# Mutating a nanobody against SecB

The target is the preprotein translocase subunit SecB from Bacteroidota, possibly a single domain of it: MNKDVAFKFESYQFDKVSINFQNLSSENLNINFKPSGIFKKDESEFALSIIFTADTEENEQFIEVHSVAVFKFKNASSLDDIPSFFYRNAIAIFFPYLRAFVSLVSNQANHPAFLLPTLNLSDLEVPLKENTTIV

The starting binder is a nanobody, numbered sequentially along its chain: QVQLVESGGGLVQAGGSLRLSCAASGFTSNDYLTWWYRQAPGKEREWVAAIYQLTGETWYADSVKGRFTISRDNAKNTVYLQMNSLKPEDTAVYYCNVLAPIAQYKLRKYWGQGTQVTVSA

This is the structural model for those sequences.
């Protein structure tokens, strides 16, 4: 029987944005998401980090964004207290904010808005869980 | 096979209006952006307007805000560019462009062949 653990999306921030608009003219873009996490047991706080990249087929960078989303648990004090559905749900909760940010910065630079498609990112659950540490 | 076909270009006097169409085929969903770009002779291609097909959210370049309106009809898989208060500076070949997923983590651009718009003084 899974433990009933409440959590909420507390805050987010973007720590690095690198855009090379000359590479937007490429015919194809490869996108990638690298998730990781830090659980702070004394604060019952999970910091989700996502590095998003879009590169040309020649591996020339178009965009790279480093982001952190913070989730607060009511009663979690160890990784065993974190239900497995949290990992995919945290990504799904944060992704729209990352998607909106990418669109905003591209448009504010007076370039066509670059909008990520809606993606099923459930395949990032395992990498996130495997790259989560407790402190 | 993805295909984009523009239509509706032509000759119009300054202050006039035209409506461009971009008919799309070969897409399996509405989860993509459509852009209008234009290219005047001797100039680089510039974006004009964009619409997200799923939600209808729109974006405009500063040079056309208030004069151009982008819209879509998902039943016809067609995007429109309504161009009002046309100026000679709007003279260009207008292209539609789509960036769409072709695999889980790969996006591809598609272009139409373009339609000429000429605005006379």
């Amino acid at each position: 029987m899974n433990k009933d653990v409440a959590f909420k999306f507390e805050s987010y921030q973007f720590d690095k944005v690198s855009i090379n608009f000359q590479n937007l003219s490429s015919e194809n873009l490869n996108i990638n998401f690298k998730p990781s996490g830090i659980f702070k047991k004394d604060e019952s706080e999970f910091a989700l980090s996502i590095i998003f990249t879009a590169d040309t087929e020649e591996n020339e960078q178009f965009i790279e964004v480093h982001s952190v989303a913070v989730f607060k648990f009511k009663n979690a004090s160890s990784l065993d207290d974190i239900p497995s559905f949290f990992y995919r749900n945290a990504i799904a909760i944060f992704f729209p904010y990352l998607r909106a940010f990418v669109s905003l910065v591209s448009n504010q630079a007076n370039h066509p808005a670059f909008l990520l498609p809606t993606l099923n990112l459930s395949d990032l659950e395992v990498p996130l869980k495997e790259n989560t540490t407790i402190v | 096979q993805v295909q984009l076909v523009e239509s509706g270009g032509g000759l119009v006097q300054a202050g006039g209006s035209l409506r461009l169409s971009c008919a799309a085929s070969g897409f399996t969903s509405n989860d993509y952006l459509t852009w209008w770009y234009r290219q005047a002779p001797g100039k680089e291609r510039e974006w004009v307007a964009a619409i997200y097909q799923l939600t209808g959210e729109t974006w405009y370049a500063d040079s056309v805000k208030g004069r151009f309106t982008i819209s879509r009809d998902n039943a016809k898989n067609t995007v429109y560019l309504q161009m009002n208060s046309l100026k000679p500076e709007d003279t260009a070949v207008y292209y539609c462009n789509v960036l769409a997923p072709i695999a889980q983590y790969k996006l591809r651009k598609y272009w139409g062949q373009g339609t000429q718009v000429t605005v006379s003084a």

All structures and outcomes below are computed predictions; no binding has been measured in an assay.

Trial 1. The mutation is Leu107→Val, in CDR3 of the binder. Under Leu107→Val, the predicted affinity of this binder moves sharply downward, so the reference stays as it is. In the reference, Leu107 shares a backbone-to-backbone hydrogen bond with the target's Leu29, and its side chain rests against the target's Phe114 and Pro117. With valine, the model gives no placement that can be trusted, so the new contacts cannot be read. A likely reason is size: valine is also greasy, but it is shorter and fills less of the space beside Phe114 and Pro117.

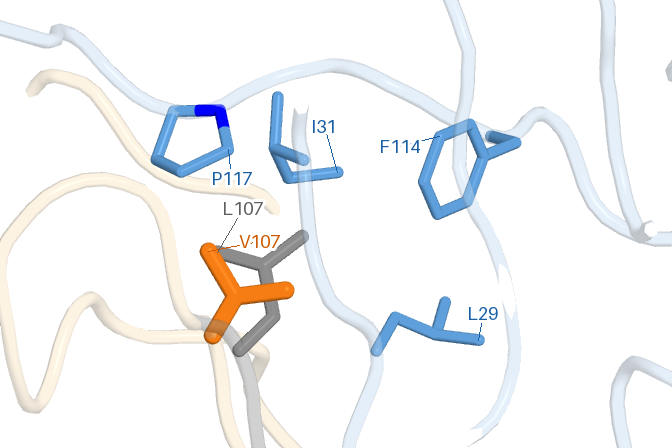
Close-up of Leu107→Val, with the old side chain in gray, the new one in orange and the target's Leu29, Ile31, Phe114 and Pro117 in blue. Here and below, any dashes link polar atoms that lie close in one sampled model; a bond that most other predictions lack is treated as absent in the text.

Trial 2. The mutation is Leu107→Tyr, at the same CDR3 position. It is through Leu107→Tyr that the binder is modified, and its predicted affinity for the target falls by a large margin. The reference is unchanged. The contacts at stake are again those with the target's Leu29, Phe114 and Pro117, and again the model offers no reliable placement for the new residue. Tyrosine is larger than leucine and carries a polar hydroxyl, so it probably suits this greasy site poorly. Taken with trial 1, this suggests that the site is sensitive to side-chain size in both directions.

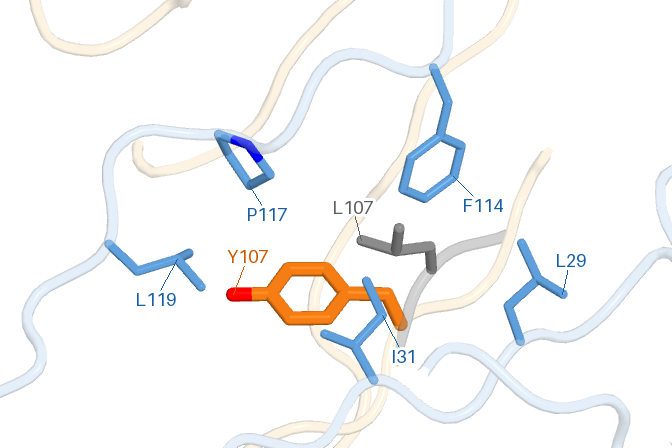
Close-up of Leu107→Tyr, with the target's Leu29, Ile31, Phe114, Pro117 and Leu119.

Trial 3. The mutation is Asp31→Leu, in CDR1 of the binder. Under Asp31→Leu, the interface with the target is predicted to become much weaker, and the reference stands. Asp31 hydrogen-bonds to the target's Thr118, both to its side chain and to its backbone, and also lies against Pro117 and Thr118. The leucine variant has no dependable modelled position. The plain inference is that leucine has no polar group with which to replace those hydrogen bonds.

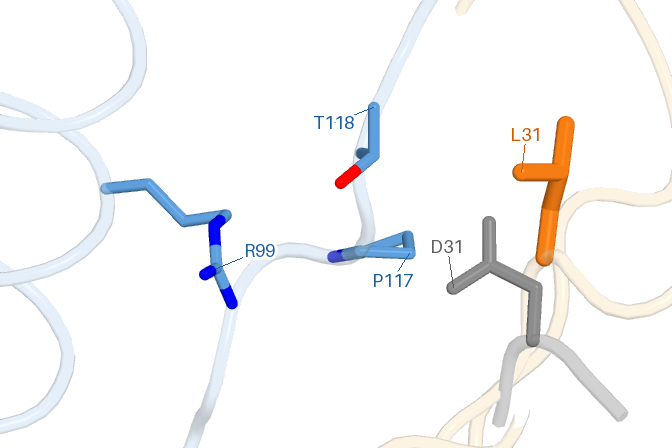
Close-up of Asp31→Leu, with the target's Arg99, Pro117 and Thr118.

Trial 4. Two CDR3 mutations come together: Gln104→His and Lys109→Arg. Predicted binding of this binder to the target, given Gln104→His and Lys109→Arg, rises, and both are carried into the new reference. Gln104 had hydrogen-bonded to the backbone of the target's Asn120; His104 hydrogen-bonds to Asp123 instead. Lys109 had reached the backbone of Leu24; Arg109 reaches the backbone of both Leu24 and Ser26, and lies against Glu27 while keeping its backbone pairing there. Elsewhere, Trp35 and Tyr37 of the binder lose their packing on the target's Pro112. Arginine can form more hydrogen bonds than lysine, which may help, but the pair was not separated, so neither mutation can claim the gain.

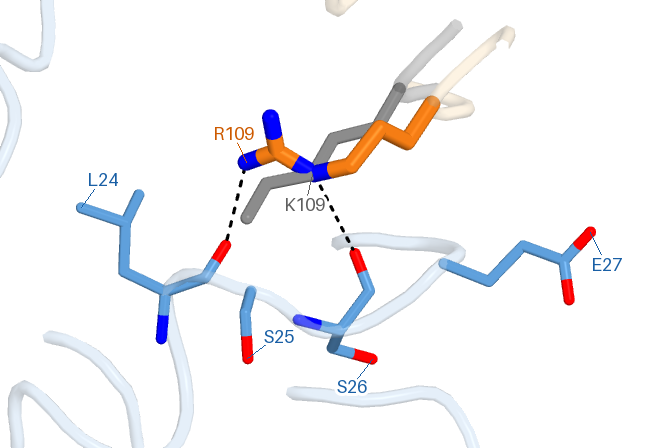
Close-up of Lys109→Arg, with the target's Leu24, Ser25, Ser26 and Glu27.

Trial 5. The mutation is Tyr52→Arg, in CDR2 of the binder. Under Tyr52→Arg, the predicted affinity of this binder moves upward, and Arg52 joins the reference. Tyr52 had hydrogen-bonded to the target's Arg99 and packed on Leu115. Arg52 keeps the packing on Leu115 but brings a second positive charge close to Arg99, and the binder's Asp31 loses its hydrogen bonds to Thr118 in this model. On paper these changes look unfavorable, so the contacts do not explain the predicted gain.

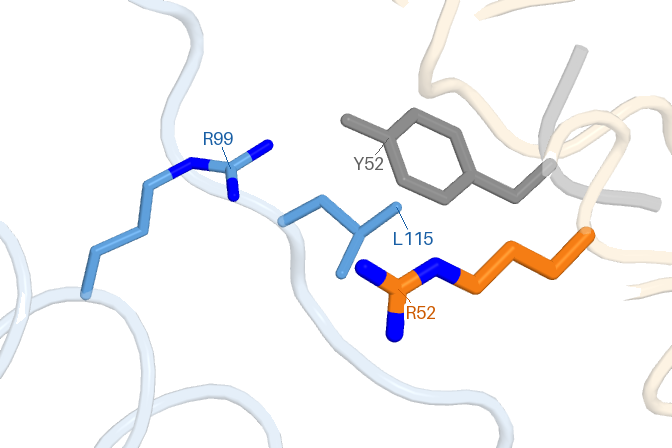
Close-up of Tyr52→Arg, with the target's Arg99 and Leu115.

Trial 6. Two mutations are made: Arg52→Tyr in CDR2, which restores the earlier residue, and Ile102→Pro in CDR3. It is through Arg52→Tyr and Ile102→Pro that the binder is modified, and its predicted affinity for the target falls steeply. The reference keeps Arg52 and Ile102. Tyr52 recovers its hydrogen bond to the target's Arg99, and Asp31 recovers those to Thr118, while His104 loses its bond to Asp123. Neither Ile102 nor Pro102 makes a lasting contact with the target. Proline stiffens a backbone, which may disturb CDR3, but the two mutations are not tested apart here.

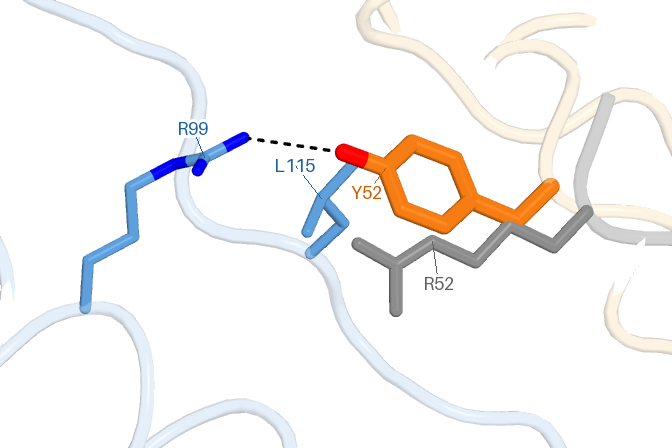
Close-up of Arg52→Tyr, with the target's Arg99 and Leu115.

Trial 7. Two mutations are made: Asp31→Asn in CDR1 and Leu107→Val in CDR3. Under Asp31→Asn and Leu107→Val, the interface with the target is predicted to become far weaker, and neither is kept. In the current reference, Asp31 forms a salt bridge with the target's Arg99. Asn31 has no charge with which to do so, though it hydrogen-bonds to the backbone of Thr118. Val107 keeps the backbone pairing with Leu29 and still touches Pro117. The lost salt bridge is a reasonable suspect, and Leu107→Val was already costly by itself in trial 1, but this trial cannot divide the blame.

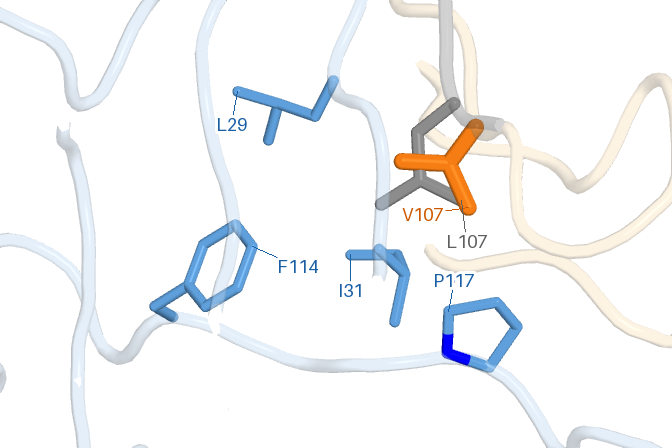
Close-up of Leu107→Val, with the target's Leu29, Ile31, Phe114 and Pro117.

Trial 8. The mutation is Tyr105→Phe, in CDR3. Predicted binding of this binder to the target, given Tyr105→Phe, stays about level, and the reference keeps Tyr105. Tyr105 pairs backbone to backbone with the target's Ile31, packs on Ile31, Phe33, Leu121 and Asp123, and hydrogen-bonds to Asp123. Phe105 keeps the backbone pairing and the packing on Ile31 and Phe33, and adds Leu119, but has no hydroxyl for Asp123. The inference is that the aromatic ring matters more here than the hydroxyl.

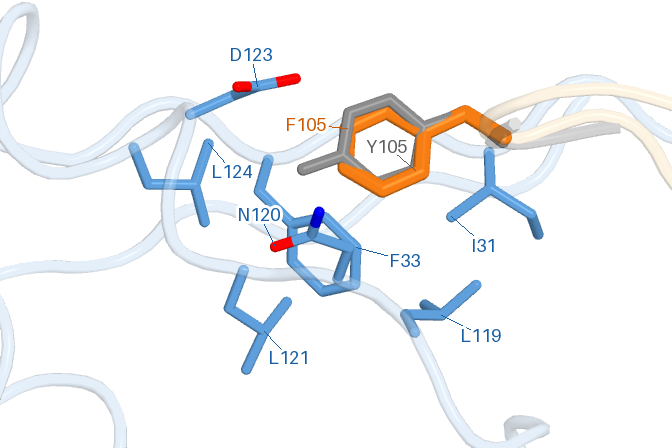
Close-up of Tyr105→Phe, with the target's Ile31, Phe33, Leu119, Asn120, Leu121, Asp123 and Leu124.

Trial 9. The mutation is Tyr32→Arg, in CDR1. Under Tyr32→Arg, the predicted affinity of this binder moves a long way downward, and Tyr32 stays in the reference. Tyr32 only grazes the target's Leu115, and Arg32 has no steady contact with the target at all. Asp31 gains a hydrogen bond to Thr118, while the framework residue Trp111 loses its packing on Glu27. So little contact is lost at position 32 itself that the contacts do not account for a drop of this size.

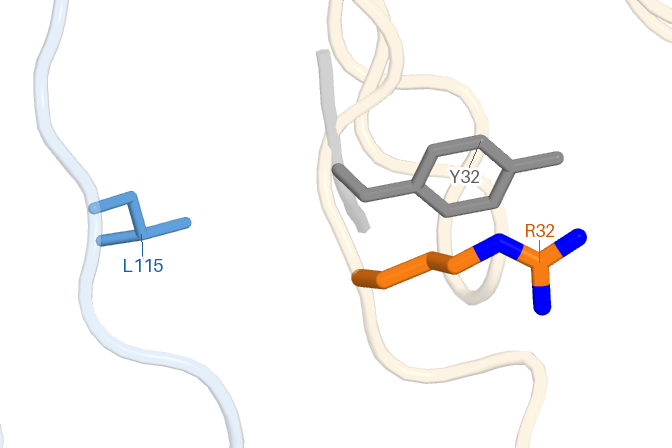
Close-up of Tyr32→Arg, with the target's Leu115.

Trial 10. The mutation is Leu33→Lys, in CDR1. It is through Leu33→Lys that the binder is modified, and its predicted affinity for the target falls heavily. The reference keeps Leu33. Leu33 packs on the target's Ala113 and Leu115. Lys33 still touches both and adds a hydrogen bond to Asn107, so a count of contacts would mislead here. The likely cost is that of placing a positive charge against nonpolar side chains, away from water.

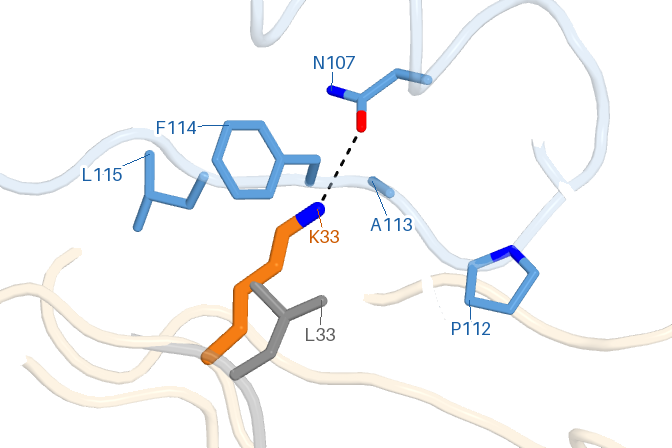
Close-up of Leu33→Lys, with the target's Asn107, Pro112, Ala113, Phe114 and Leu115.

Trial 11. Two neighboring CDR3 mutations are made: Tyr105→Phe and Lys106→Thr. Under Tyr105→Phe and Lys106→Thr, the interface with the target is predicted to become weaker, and neither is adopted. Phe105 again keeps its place against Ile31 and Phe33. Lys106 had formed a salt bridge with the target's Glu57; Thr106, uncharged and shorter, hydrogen-bonds to Asn30 instead. Since Tyr105→Phe alone was about neutral in trial 8, suspicion falls on the lost charge at 106, although Lys106→Thr was never tried by itself.

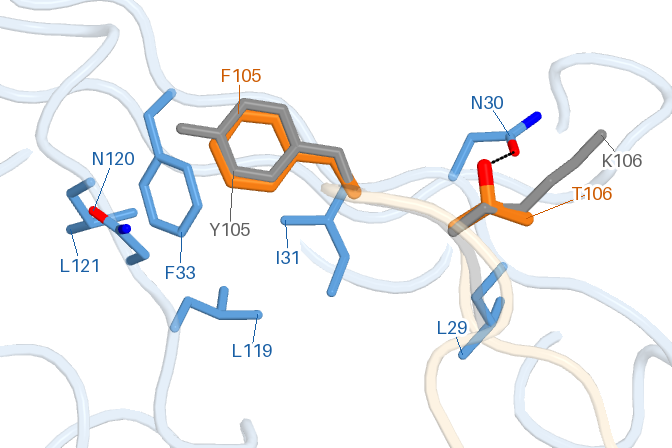
Close-up of Tyr105→Phe and Lys106→Thr, with the target's Leu29, Asn30, Ile31, Phe33, Leu119, Asn120 and Leu121.

Trial 12. The mutation is Arg109→Tyr, in CDR3. Predicted binding of this binder to the target, given Arg109→Tyr, drops by a wide margin, and Arg109 remains. Arg109 hydrogen-bonds to the backbone of the target's Leu24 and Ser26 and lies against Ser25 and Glu27. Tyr109 packs on Leu24, Glu27, Leu29 and Pro112 and hydrogen-bonds to the backbone of Pro112, while the binder's Trp59 and Trp111 each give up contacts. Tyrosine brings more packing but no positive charge to set beside the negative Glu27, which probably counts against it.

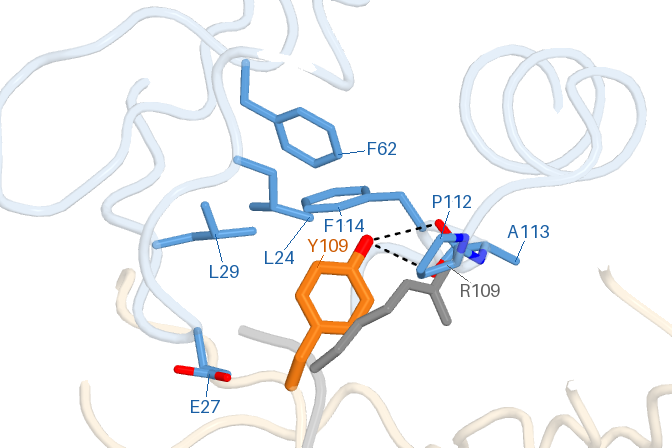
Close-up of Arg109→Tyr, the old binder laid onto the new pose, with the target's Leu24, Glu27, Leu29, Phe62, Pro112, Ala113 and Phe114.

Trial 13. Two mutations are made: Asp31→Ser in CDR1 and Leu99→Gln in CDR3. Under Asp31→Ser and Leu99→Gln, the predicted affinity of this binder moves far downward, and the reference is unchanged. Asp31 gives up its salt bridge with the target's Arg99, and Ser31 only skims Pro117 and Thr118. Leu99 had packed on Phe114; Gln99 makes only light contact there. The whole binder also shifts on the target. Losing a charge at one site and a greasy side chain at the other could each hurt, and the trial does not say which matters more.

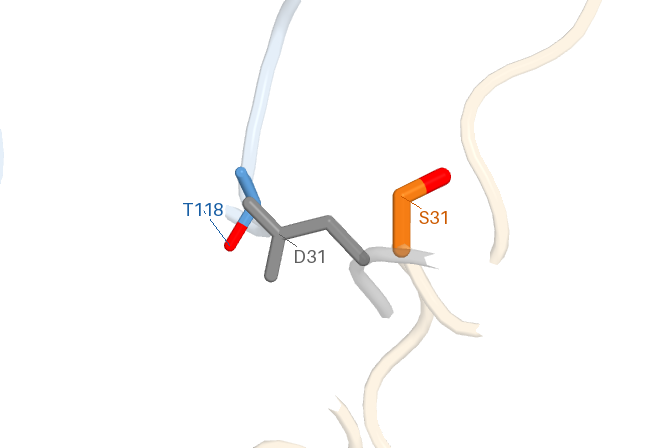
Close-up of Asp31→Ser, the old binder laid onto the new pose, with the target's Thr118.

Trial 14. The mutation is Arg52→Phe, in CDR2. It is through Arg52→Phe that the binder is modified, and its predicted affinity for the target falls. Arg52 stays. Phe52 packs on the target's Leu115 just as Arg52 does, and it removes the like charge near Arg99, yet the prediction is worse. Packing on Leu115 is therefore not enough to explain the preference for arginine, and the listed contacts offer no clear reason.

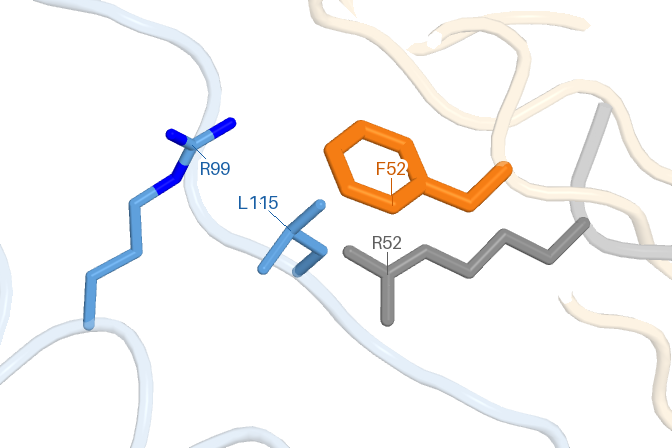
Close-up of Arg52→Phe, with the target's Arg99 and Leu115.

Trial 15. The mutation is Leu33→Gly, in CDR1. Under Leu33→Gly, the interface with the target is predicted to become stronger, and Gly33 enters the reference. Leu33 had packed on the target's Ala113 and Leu115; Gly33 scarcely meets Leu115. Around it, the binder's Trp35 now packs on Leu115, Asp31 gains a hydrogen bond to Thr118, and Arg52 packs on Arg99. Glycine has no side chain, so it may simply leave room for these neighbors.

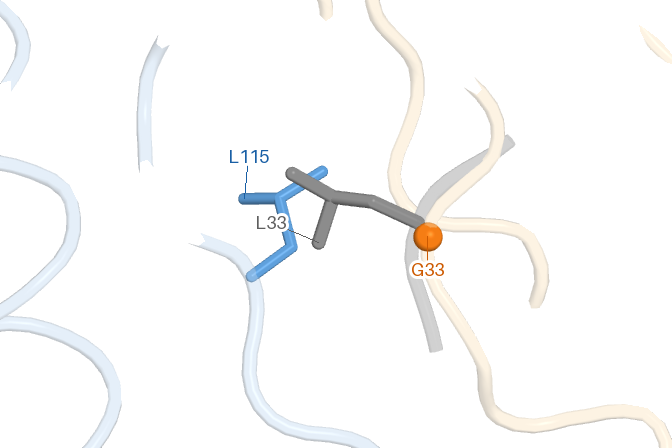
Close-up of Leu33→Gly, the old binder laid onto the new pose, with the target's Leu115.

Trial 16. Two mutations are made: Asp31→Ala in CDR1 and Arg109→Glu in CDR3. Predicted binding of this binder to the target, given Asp31→Ala and Arg109→Glu, drops severely, and neither is kept. Asp31 had its salt bridge with the target's Arg99 and its hydrogen bonds with Thr118; Arg109 had its hydrogen bonds to the backbone of Leu24 and Ser26. The model finds no trustworthy position for either new residue. Alanine cannot replace the charge of aspartate, and glutamate would bring a negative charge toward the negative Glu27, but the two effects remain entangled.

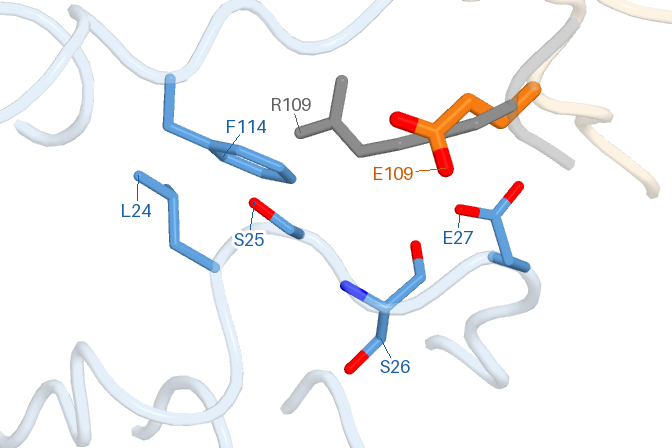
Close-up of Arg109→Glu, the variant laid onto the earlier design's pose, with the target's Leu24, Ser25, Ser26, Glu27 and Phe114.

The best design overall is the reference left by trial 15. It carries Leu33→Gly, Tyr52→Arg, Gln104→His and Lys109→Arg, and it is predicted to bind far better than the starting binder: QVQLVESGGGLVQAGGSLRLSCAASGFTSNDYGTWWYRQAPGKEREWVAAIRQLTGETWYADSVKGRFTISRDNAKNTVYLQMNSLKPEDTAVYYCNVLAPIAHYKLRRYWGQGTQVTVSA

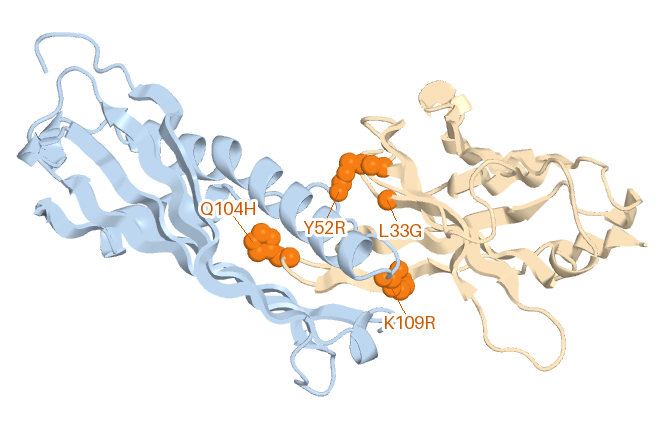
The whole final complex, with the target in pale blue, the binder in pale orange and the side chains that differ from the start as orange spheres.

What does this target want from a binder? The predictions favor a greasy center with charged residues placed around it. In CDR3, position 107 calls for leucine beside the target's Leu29 and Pro117, since valine and tyrosine both fare much worse. Position 105 wants an aromatic ring against Ile31 and Phe33, with or without the hydroxyl. Position 109 favors a positive charge near Glu27: tyrosine is costly there, while the gain from arginine over lysine was seen only alongside His104.

In CDR1, an acidic residue at 31 suits Arg99 and Thr118. Leucine alone is much worse, and asparagine, serine and alanine all appear in losing pairs. Position 33 favors glycine over leucine and tolerates lysine badly, and Tyr32 is best left alone. In CDR2, arginine at 52 is preferred to tyrosine and phenylalanine, for reasons the contacts leave open.

Some lessons stay tentative. Keeping Lys106 near Glu57 and Leu99 against Phe114, and avoiding proline at 102, all rest on paired mutations. The general caution is firmer: added contacts did not guarantee a better prediction, as Lys33 and Tyr109 both show. The predictions favor matching charge and size to each site over collecting more contacts.